The target is the flagellar protein FliT from Pantoea.

Target sequence: MKFNELLGWYEQLLSQSNTMIVQAKNGQWEALIESEMIYLQSVEVISSEQANNGYRSSSRKEIRSLLNKVLANEDELKNLLSSRMDEIRSQPYVAMQ

Starting nanobody, numbered sequentially along the chain: QVQLQESGGGLVQPGGSLRLSCAASGTIVRNTILGWYRQAPGKERELVASIHGDDYTQYAESVEGRFTISRDNVKNTLYLQMNSLKPEDTAMYYCRDLVTKSWGQGTQVTVSS

Predicted starting complex, target first:
Amino acid sequence: MKFNELLGWYEQLLSQSNTMIVQAKNGQWEALIESEMIYLQSVEVISSEQANNGYRSSSRKEIRSLLNKVLANEDELKNLLSSRMDEIRSQPYVAMQ
Amino acid sequence: QVQLQESGGGLVQPGGSLRLSCAASGTIVRNTILGWYRQAPGKERELVASIHGDDYTQYAESVEGRFTISRDNVKNTLYLQMNSLKPEDTAMYYCRDLVTKSWGQGTQVTVSS
Repeated sequence: MKFNELLGWYEQLLSQSNTMIVQAKNGQWEALIESEMIYLQSVEVISSEQANNGYRSSSRKEIRSLLNKVLANEDELKNLLSSRMDEIRSQPYVAMQ
Repeated sequence: QVQLQESGGGLVQPGGSLRLSCAASGTIVRNTILGWYRQAPGKERELVASIHGDDYTQYAESVEGRFTISRDNVKNTLYLQMNSLKPEDTAMYYCRDLVTKSWGQGTQVTVSS
């Protein structure tokens, strides 16, 4: 995979993670599950297609910046999911299960 | 198992158009990441275009604006519309499921006057 292609894949990964944040904030949990499936497929493809010599040293900064944003979104998503699970546990119906 | 069968290759003059098809079985084209690759004689196989389940597409710089990747979820088929073809586009074209790493057998495209 050439560097420009790899950069585009990381940009799409960020776009997918932004979509998941919106879905979580809007309570669109079924849509979120589908979005996560597509996201994980993108991660798998990037991991398996990445060429060792696809980067120049100056272009590593761009990948690192995108990864930092994706990781921040993953952390936010974890917090949103944790808050949702706490909300479910406090409902009388779920407590009886 | 995934099976991919390309068709639509052939001989065409510079400036012409071709539409490649890839019929898929054992996978659902909406549920995976699909790509078209090409290999010219003496060159490495290269990604030409890809499409994700969320319809995100990516193109090699050499084909952007001339080629369009698409899929038909009812026919379970991937397409590559190739316009403004150049002699440099001469290659064997392969369909690939990037998630399962499965390849088709290829279809030859030859652009020559």

All structures and binding outcomes here are computed predictions, not measurements.

The first design makes the substitution S50Y in the binder's CDR2, where Ser50 grazes the target's Trp9. It is predicted to destabilize the complex severely, and the model cannot settle on a binding pose. The spot beside Trp9 may be suited to serine and too cramped for a ring.

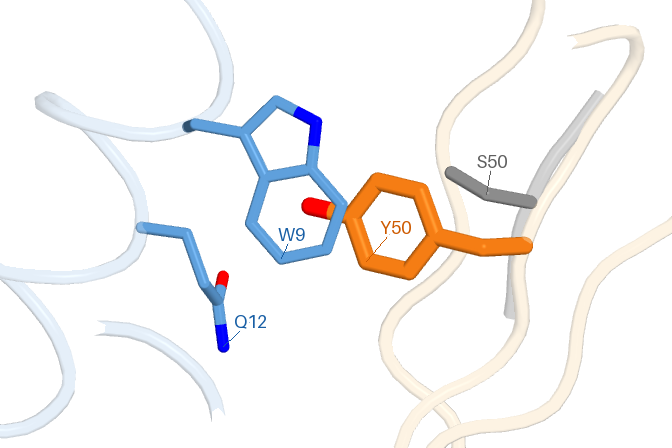
S50Y near the target's Trp9 and Gln12, with the old side chain in gray, the new one in orange and target residues in blue. Only one of the repeated predictions is pictured each time, with dashes for its possible hydrogen bonds; a bond that most other predictions lack is treated as absent in the text.

Next, I33P and Y56L are made together in the starting design. Ile33, in CDR1, rests against the target's Trp9, Gln41 and Val45, while Tyr56, in CDR2, lies along Gln12 and hydrogen-bonds to the Gly8 backbone. The pair is predicted to impair binding, and the pose is uncertain. Proline could distort CDR1, but the two effects cannot be separated.

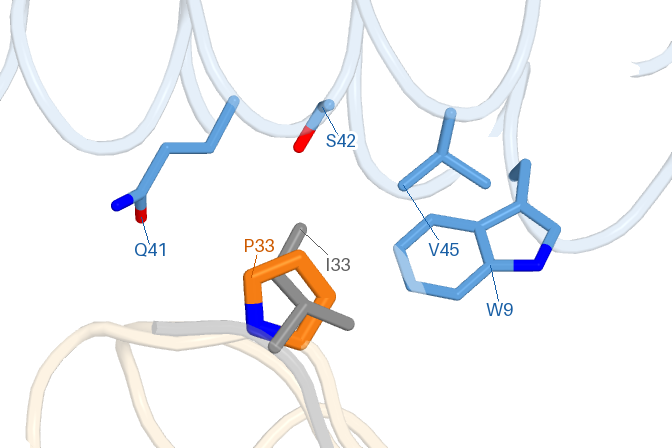
I33P with the target's Trp9, Gln41, Ser42 and Val45.

Y56T alone replaces the tyrosine that touches the target's Gly8 and Gln12. The change is computed to be unfavorable, with no reliable pose to inspect. Threonine may be too short and polar to cover Gln12 well.

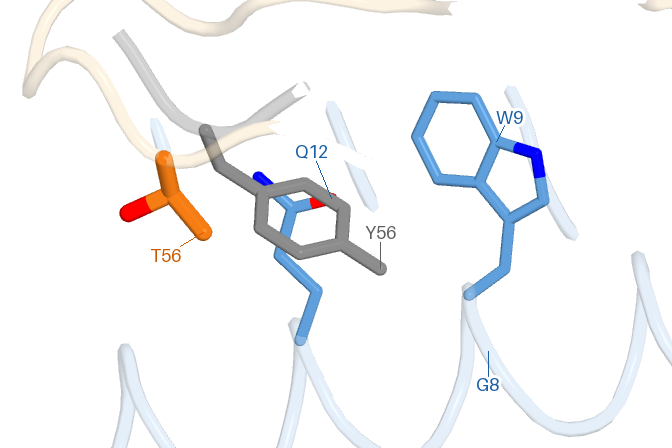
Y56T with the target's Gly8, Trp9 and Gln12.

In CDR1, T32L replaces a threonine that only brushes the target's Gln41. This is predicted to destabilize the complex, so the starting design stays ahead. The binder's placement is uncertain, and so slight an original contact does not explain the loss.

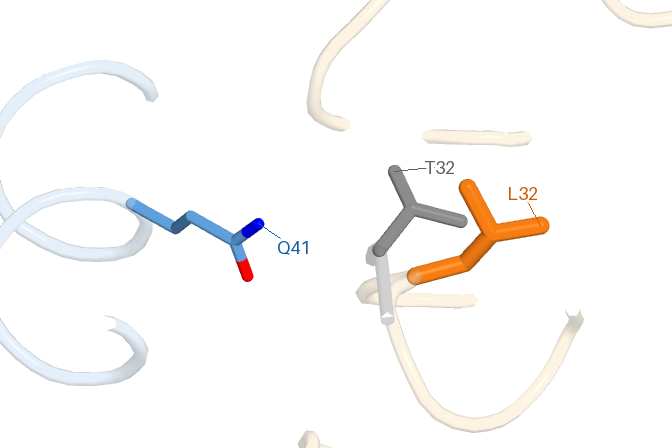
T32L beside the target's Gln41.

I33F puts an aromatic ring where isoleucine meets the target's Trp9, Gln41 and Val45. It is predicted to improve binding greatly and becomes the best design so far. Phe33 lies against Trp9 and Val45, and the binder's framework residue Leu47 now reaches Trp9 too. The binder's His52 leaves Trp9 to touch Ile38 and hydrogen-bond to Gln41. A broad, flat ring probably fills this hydrophobic patch better and helps seat its neighbors.

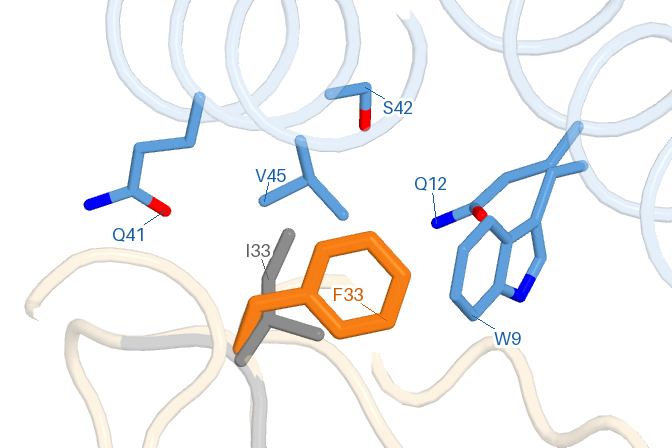
I33F with the target's Trp9, Gln12, Gln41, Ser42 and Val45.

With Phe33 in place, V99N changes a CDR3 valine that leans on the target's Gln41. The substitution is computed to be unfavorable. Asn99 keeps that contact and adds a hydrogen bond to the Gln41 backbone, but the binder's His52 loses Ile38 and Gln41 and moves to Gln12. The new bond may not repay that rearrangement and the cost of taking an amide out of water.

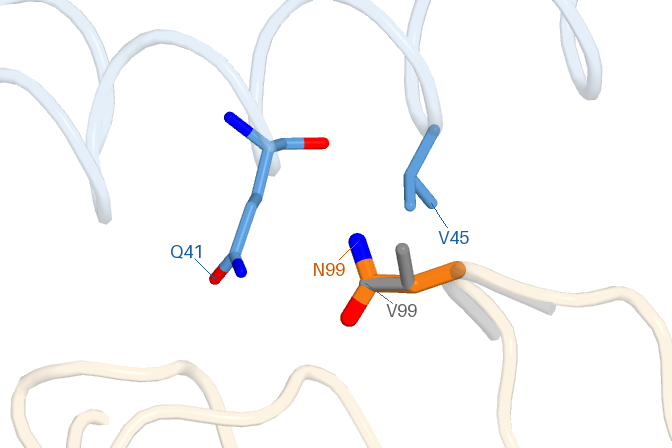
V99N with the target's Gln41 and Val45.

The next design combines Y56L and Q58L in CDR2. Tyr56 touches the target's Gln12 and bonds to the Gly8 backbone, while Gln58 lies across Glu5, Gly8 and Trp9 and bonds to the Glu5 backbone. Together they are predicted to stabilize the complex, and both join Phe33 in the best design so far.

Leu56 contacts Gln12 and Gln16, Leu58 covers Glu5, Gly8 and Trp9, and the backbone of the binder's Thr57 gains a hydrogen bond to Gln12. Close nonpolar contact along this helix seems to outweigh the lost bonds, though neither leucine can be credited alone.

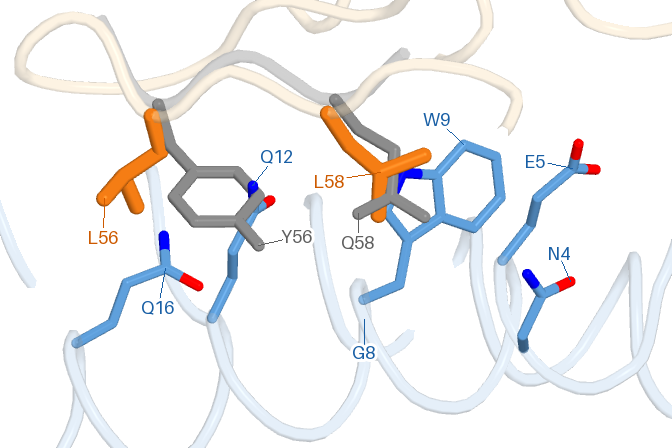
Y56L and Q58L with the target's Asn4, Glu5, Gly8, Trp9, Gln12 and Gln16.

N31L alters a CDR1 asparagine whose backbone hydrogen-bonds to the target's Gln41. It is predicted to impair binding. Leu31 makes no lasting contact, although the binder's Thr32 picks up a bond to Gln41 and His52 one to the Ile38 backbone. The loop appears to shift, leaving a hydrophobic side chain with nothing to cover.

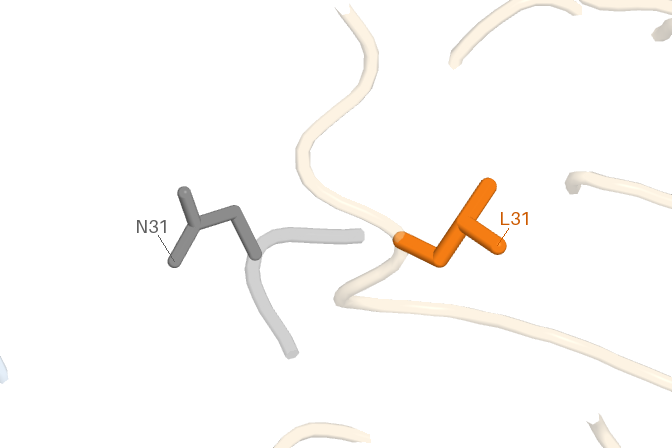
N31L, with the old binder laid onto the new pose and no target residue close enough to draw.

S50Q and H52R lengthen two CDR2 side chains. At this stage Ser50 touches and hydrogen-bonds to the target's Trp9, while His52 contacts Ile38 and bonds to Gln41 and Ser42. The combination is computed to be highly unfavorable and yields no dependable pose. Crowding is plausible, but either substitution could be responsible.

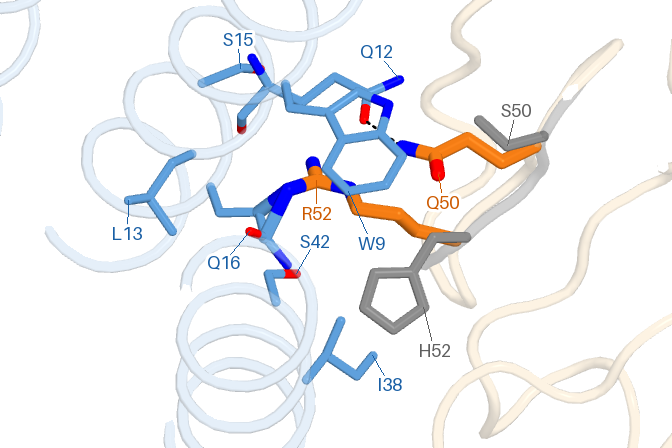
S50Q and H52R with target residues including Trp9, Gln12, Ile38 and Ser42.

Another pair, N31R and L56W, replaces the asparagine whose backbone binds the target's Gln41 and the leucine lying on Gln12 and Gln16. Predicted binding is essentially unchanged, and neither is carried forward. Arg31 keeps the backbone bond and forms a salt bridge with Glu34, while Trp56 touches Gln12 and Ser15. Both may be tolerated, or a gain at one may cancel a loss at the other.

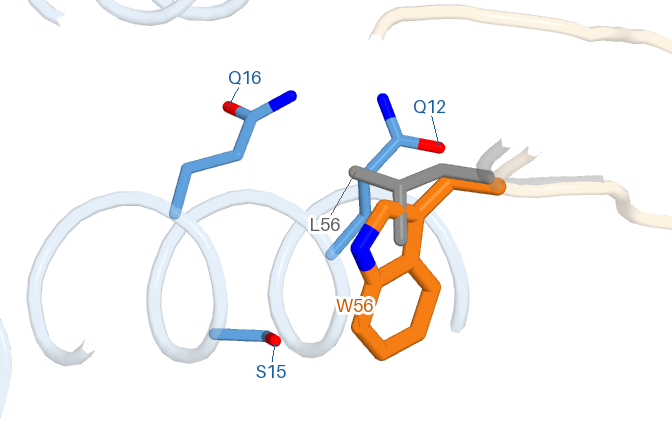
L56W with the target's Gln12, Ser15 and Gln16.

G53N and L58M come next, both in CDR2. Gly53 skims the target's Ile38, and Leu58 covers Glu5, Gly8 and Trp9. This design is predicted to destabilize the complex sharply, and its pose is unresolved. The loop may need glycine's small size or flexibility, though methionine could also contribute.

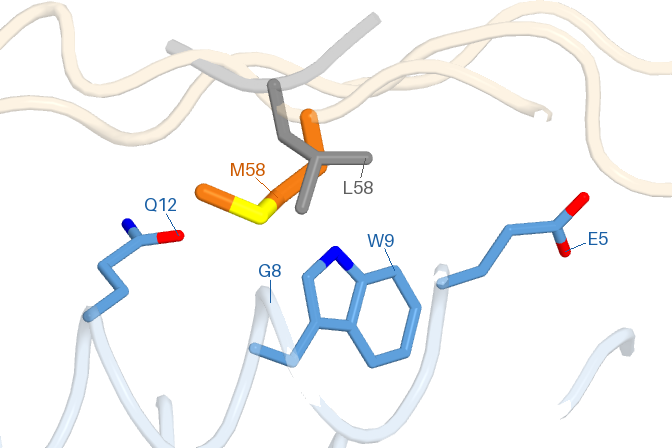
L58M with the target's Glu5, Gly8, Trp9 and Gln12.

L58Y, on its own, swaps that same leucine over the target's Glu5, Gly8 and Trp9 for an aromatic residue. The result is computed to be unfavorable. Tyr58 touches Asn4, Glu5 and Gly8 but no longer Trp9. Elsewhere, the binder's Glu46 forms a salt bridge with Lys2, and its Lys101 bonds to Ser48. These polar additions apparently do not make up for leucine's fit against Trp9.

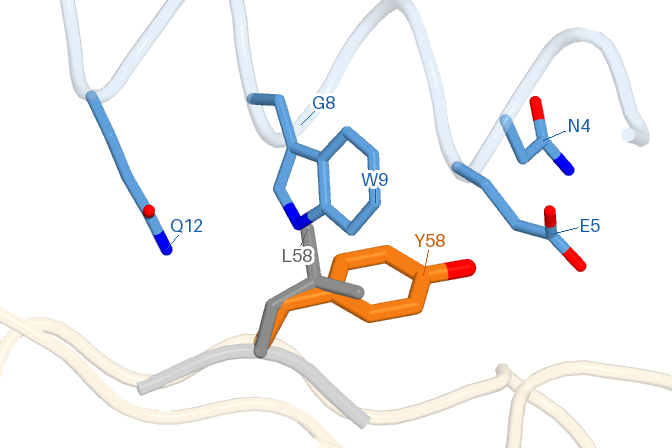
L58Y with the target's Asn4, Glu5, Gly8, Trp9 and Gln12.

N31W returns to the asparagine whose backbone bonds to the target's Gln41. It is predicted to impair binding. Trp31 finds no stable partner, the binder's Thr32 moves in against Ile38 and Gln41, and Phe33 loses touch with Ser42. Like leucine, and unlike arginine, tryptophan gives up the backbone bond, which suggests that this loop arrangement matters.

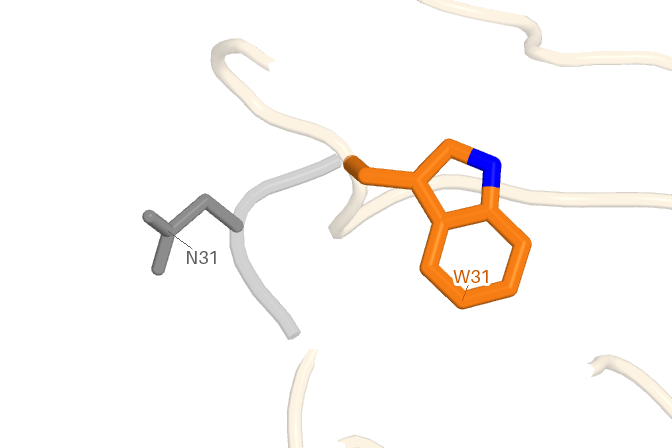
N31W, with the old binder laid onto the new pose and no target residue near enough to show.

H52N shrinks the histidine that contacts the target's Ile38 and hydrogen-bonds to Gln41 and Ser42. The substitution is predicted to improve binding and is added to the best design so far. Asn52 itself makes only glancing contact with Gln12, Gln16 and Ser42. However, the binder's Asp54 now bonds to Gln16 and touches Ile38, and its Leu98 reaches Glu49. The smaller residue probably lets its neighbors settle closer to the target.

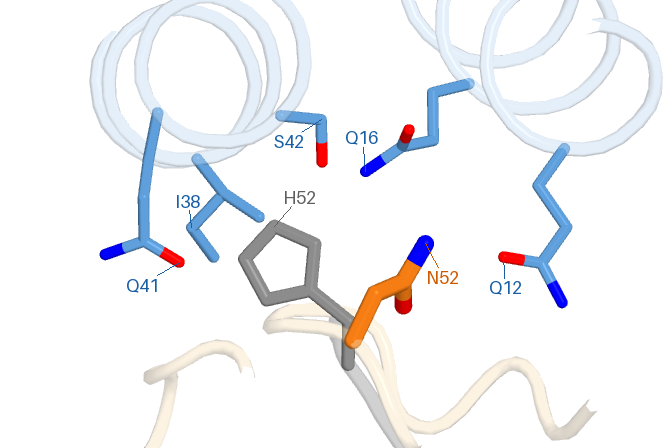
H52N with the target's Gln12, Gln16, Ile38, Gln41 and Ser42.

F33I restores the original isoleucine in this newer setting, where Phe33 contacts the target's Trp9, Ser42 and Val45 and bonds to Gln41 through its backbone. The reversal is predicted to destabilize the complex greatly. Ile33 touches only Trp9 and Gln41. The binder's Asn52 gains contact with Ile38, but Ser50 loses its bond to Trp9, Asp54 its bond to Gln16, and Leu58 its contact with Glu5. The ring therefore seems to hold much of CDR2 in position.

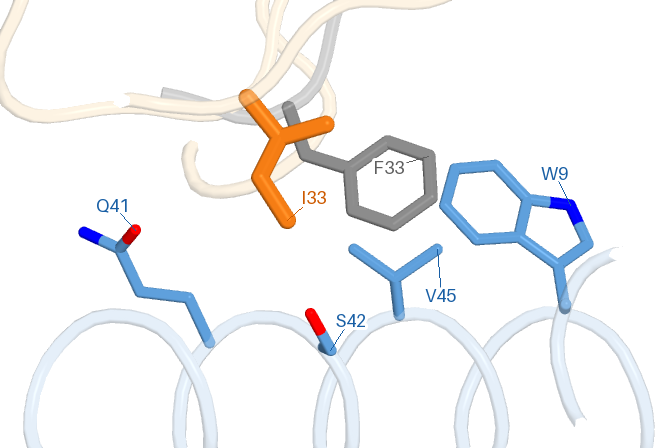
F33I with the target's Trp9, Gln41, Ser42 and Val45.

G53L adds a side chain where glycine lightly touches the target's Ile38 and Gln41. It is computed to be strongly unfavorable. Leu53 does rest against both residues, so the contacts alone do not explain the outcome. Together with the design containing G53N, it suggests that a side chain here strains or crowds the loop.

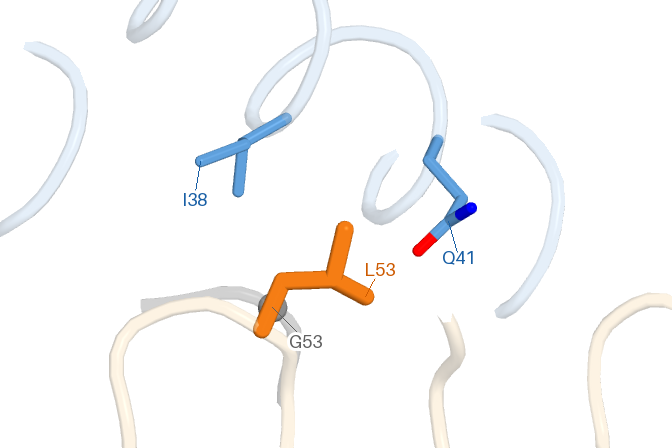
G53L with the target's Ile38 and Gln41.

S50A removes the hydroxyl from the serine that touches and hydrogen-bonds to the target's Trp9. This is predicted to impair binding severely, leaving no trustworthy pose. Alanine is too small for crowding to be a likely cause. Since the tyrosine and glutamine designs also fared badly, the position probably needs both small size and a well-placed hydroxyl.

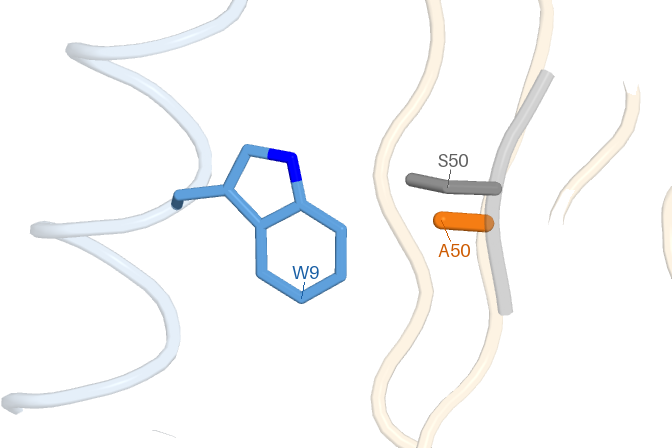
S50A beside the target's Trp9.

The best design overall carries I33F, H52N, Y56L and Q58L. It is predicted to bind far better than the starting nanobody, and its interface is modelled with confidence.

Final sequence: QVQLQESGGGLVQPGGSLRLSCAASGTIVRNTFLGWYRQAPGKERELVASINGDDLTLYAESVEGRFTISRDNVKNTLYLQMNSLKPEDTAMYYCRDLVTKSWGQGTQVTVSS

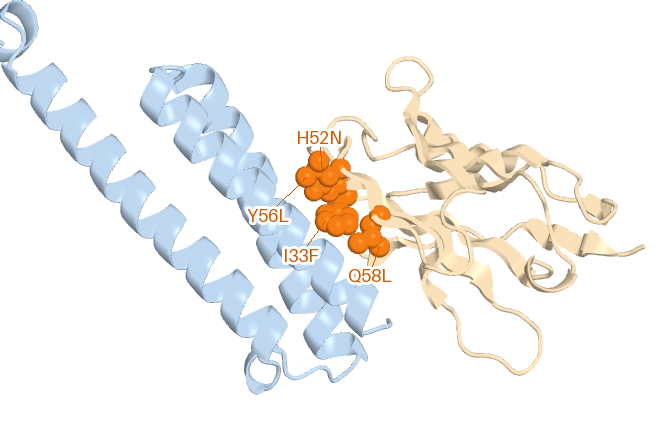
The final complex, with the target in pale blue, the binder in pale orange and side chains that differ from the start as orange spheres.

For this target, the predictions favor a binder that closely surrounds Trp9 and neighboring Val45. Phenylalanine at binder position 33 is the clearest gain, supported by Leu47 and Leu98, with Ser50 supplying a hydrogen bond to Trp9. Leucines at 56 and 58, favored as a pair, cover the helix from Glu5 to Gln12. Position 52 does better with a compact asparagine, and position 53 with glycine.

Polar contacts surround this core. The binder's backbone at 31 and 33 bonds to Gln41, which Val99 also touches, and its backbone at 57 bonds to Gln12. The binder's Asp54, Arg96 and Lys101 pair with the target's Gln16, Glu49 and Ser48, although those side chains were never varied.

The predictions argue against replacing Ser50 or Gly53, putting large hydrophobic residues at 31 or leucine at 32, and using threonine at 56, tyrosine at 58 or asparagine at 99. In these models, an added hydrogen bond or salt bridge counts for little if the fit around Trp9 or the seating of the loops suffers.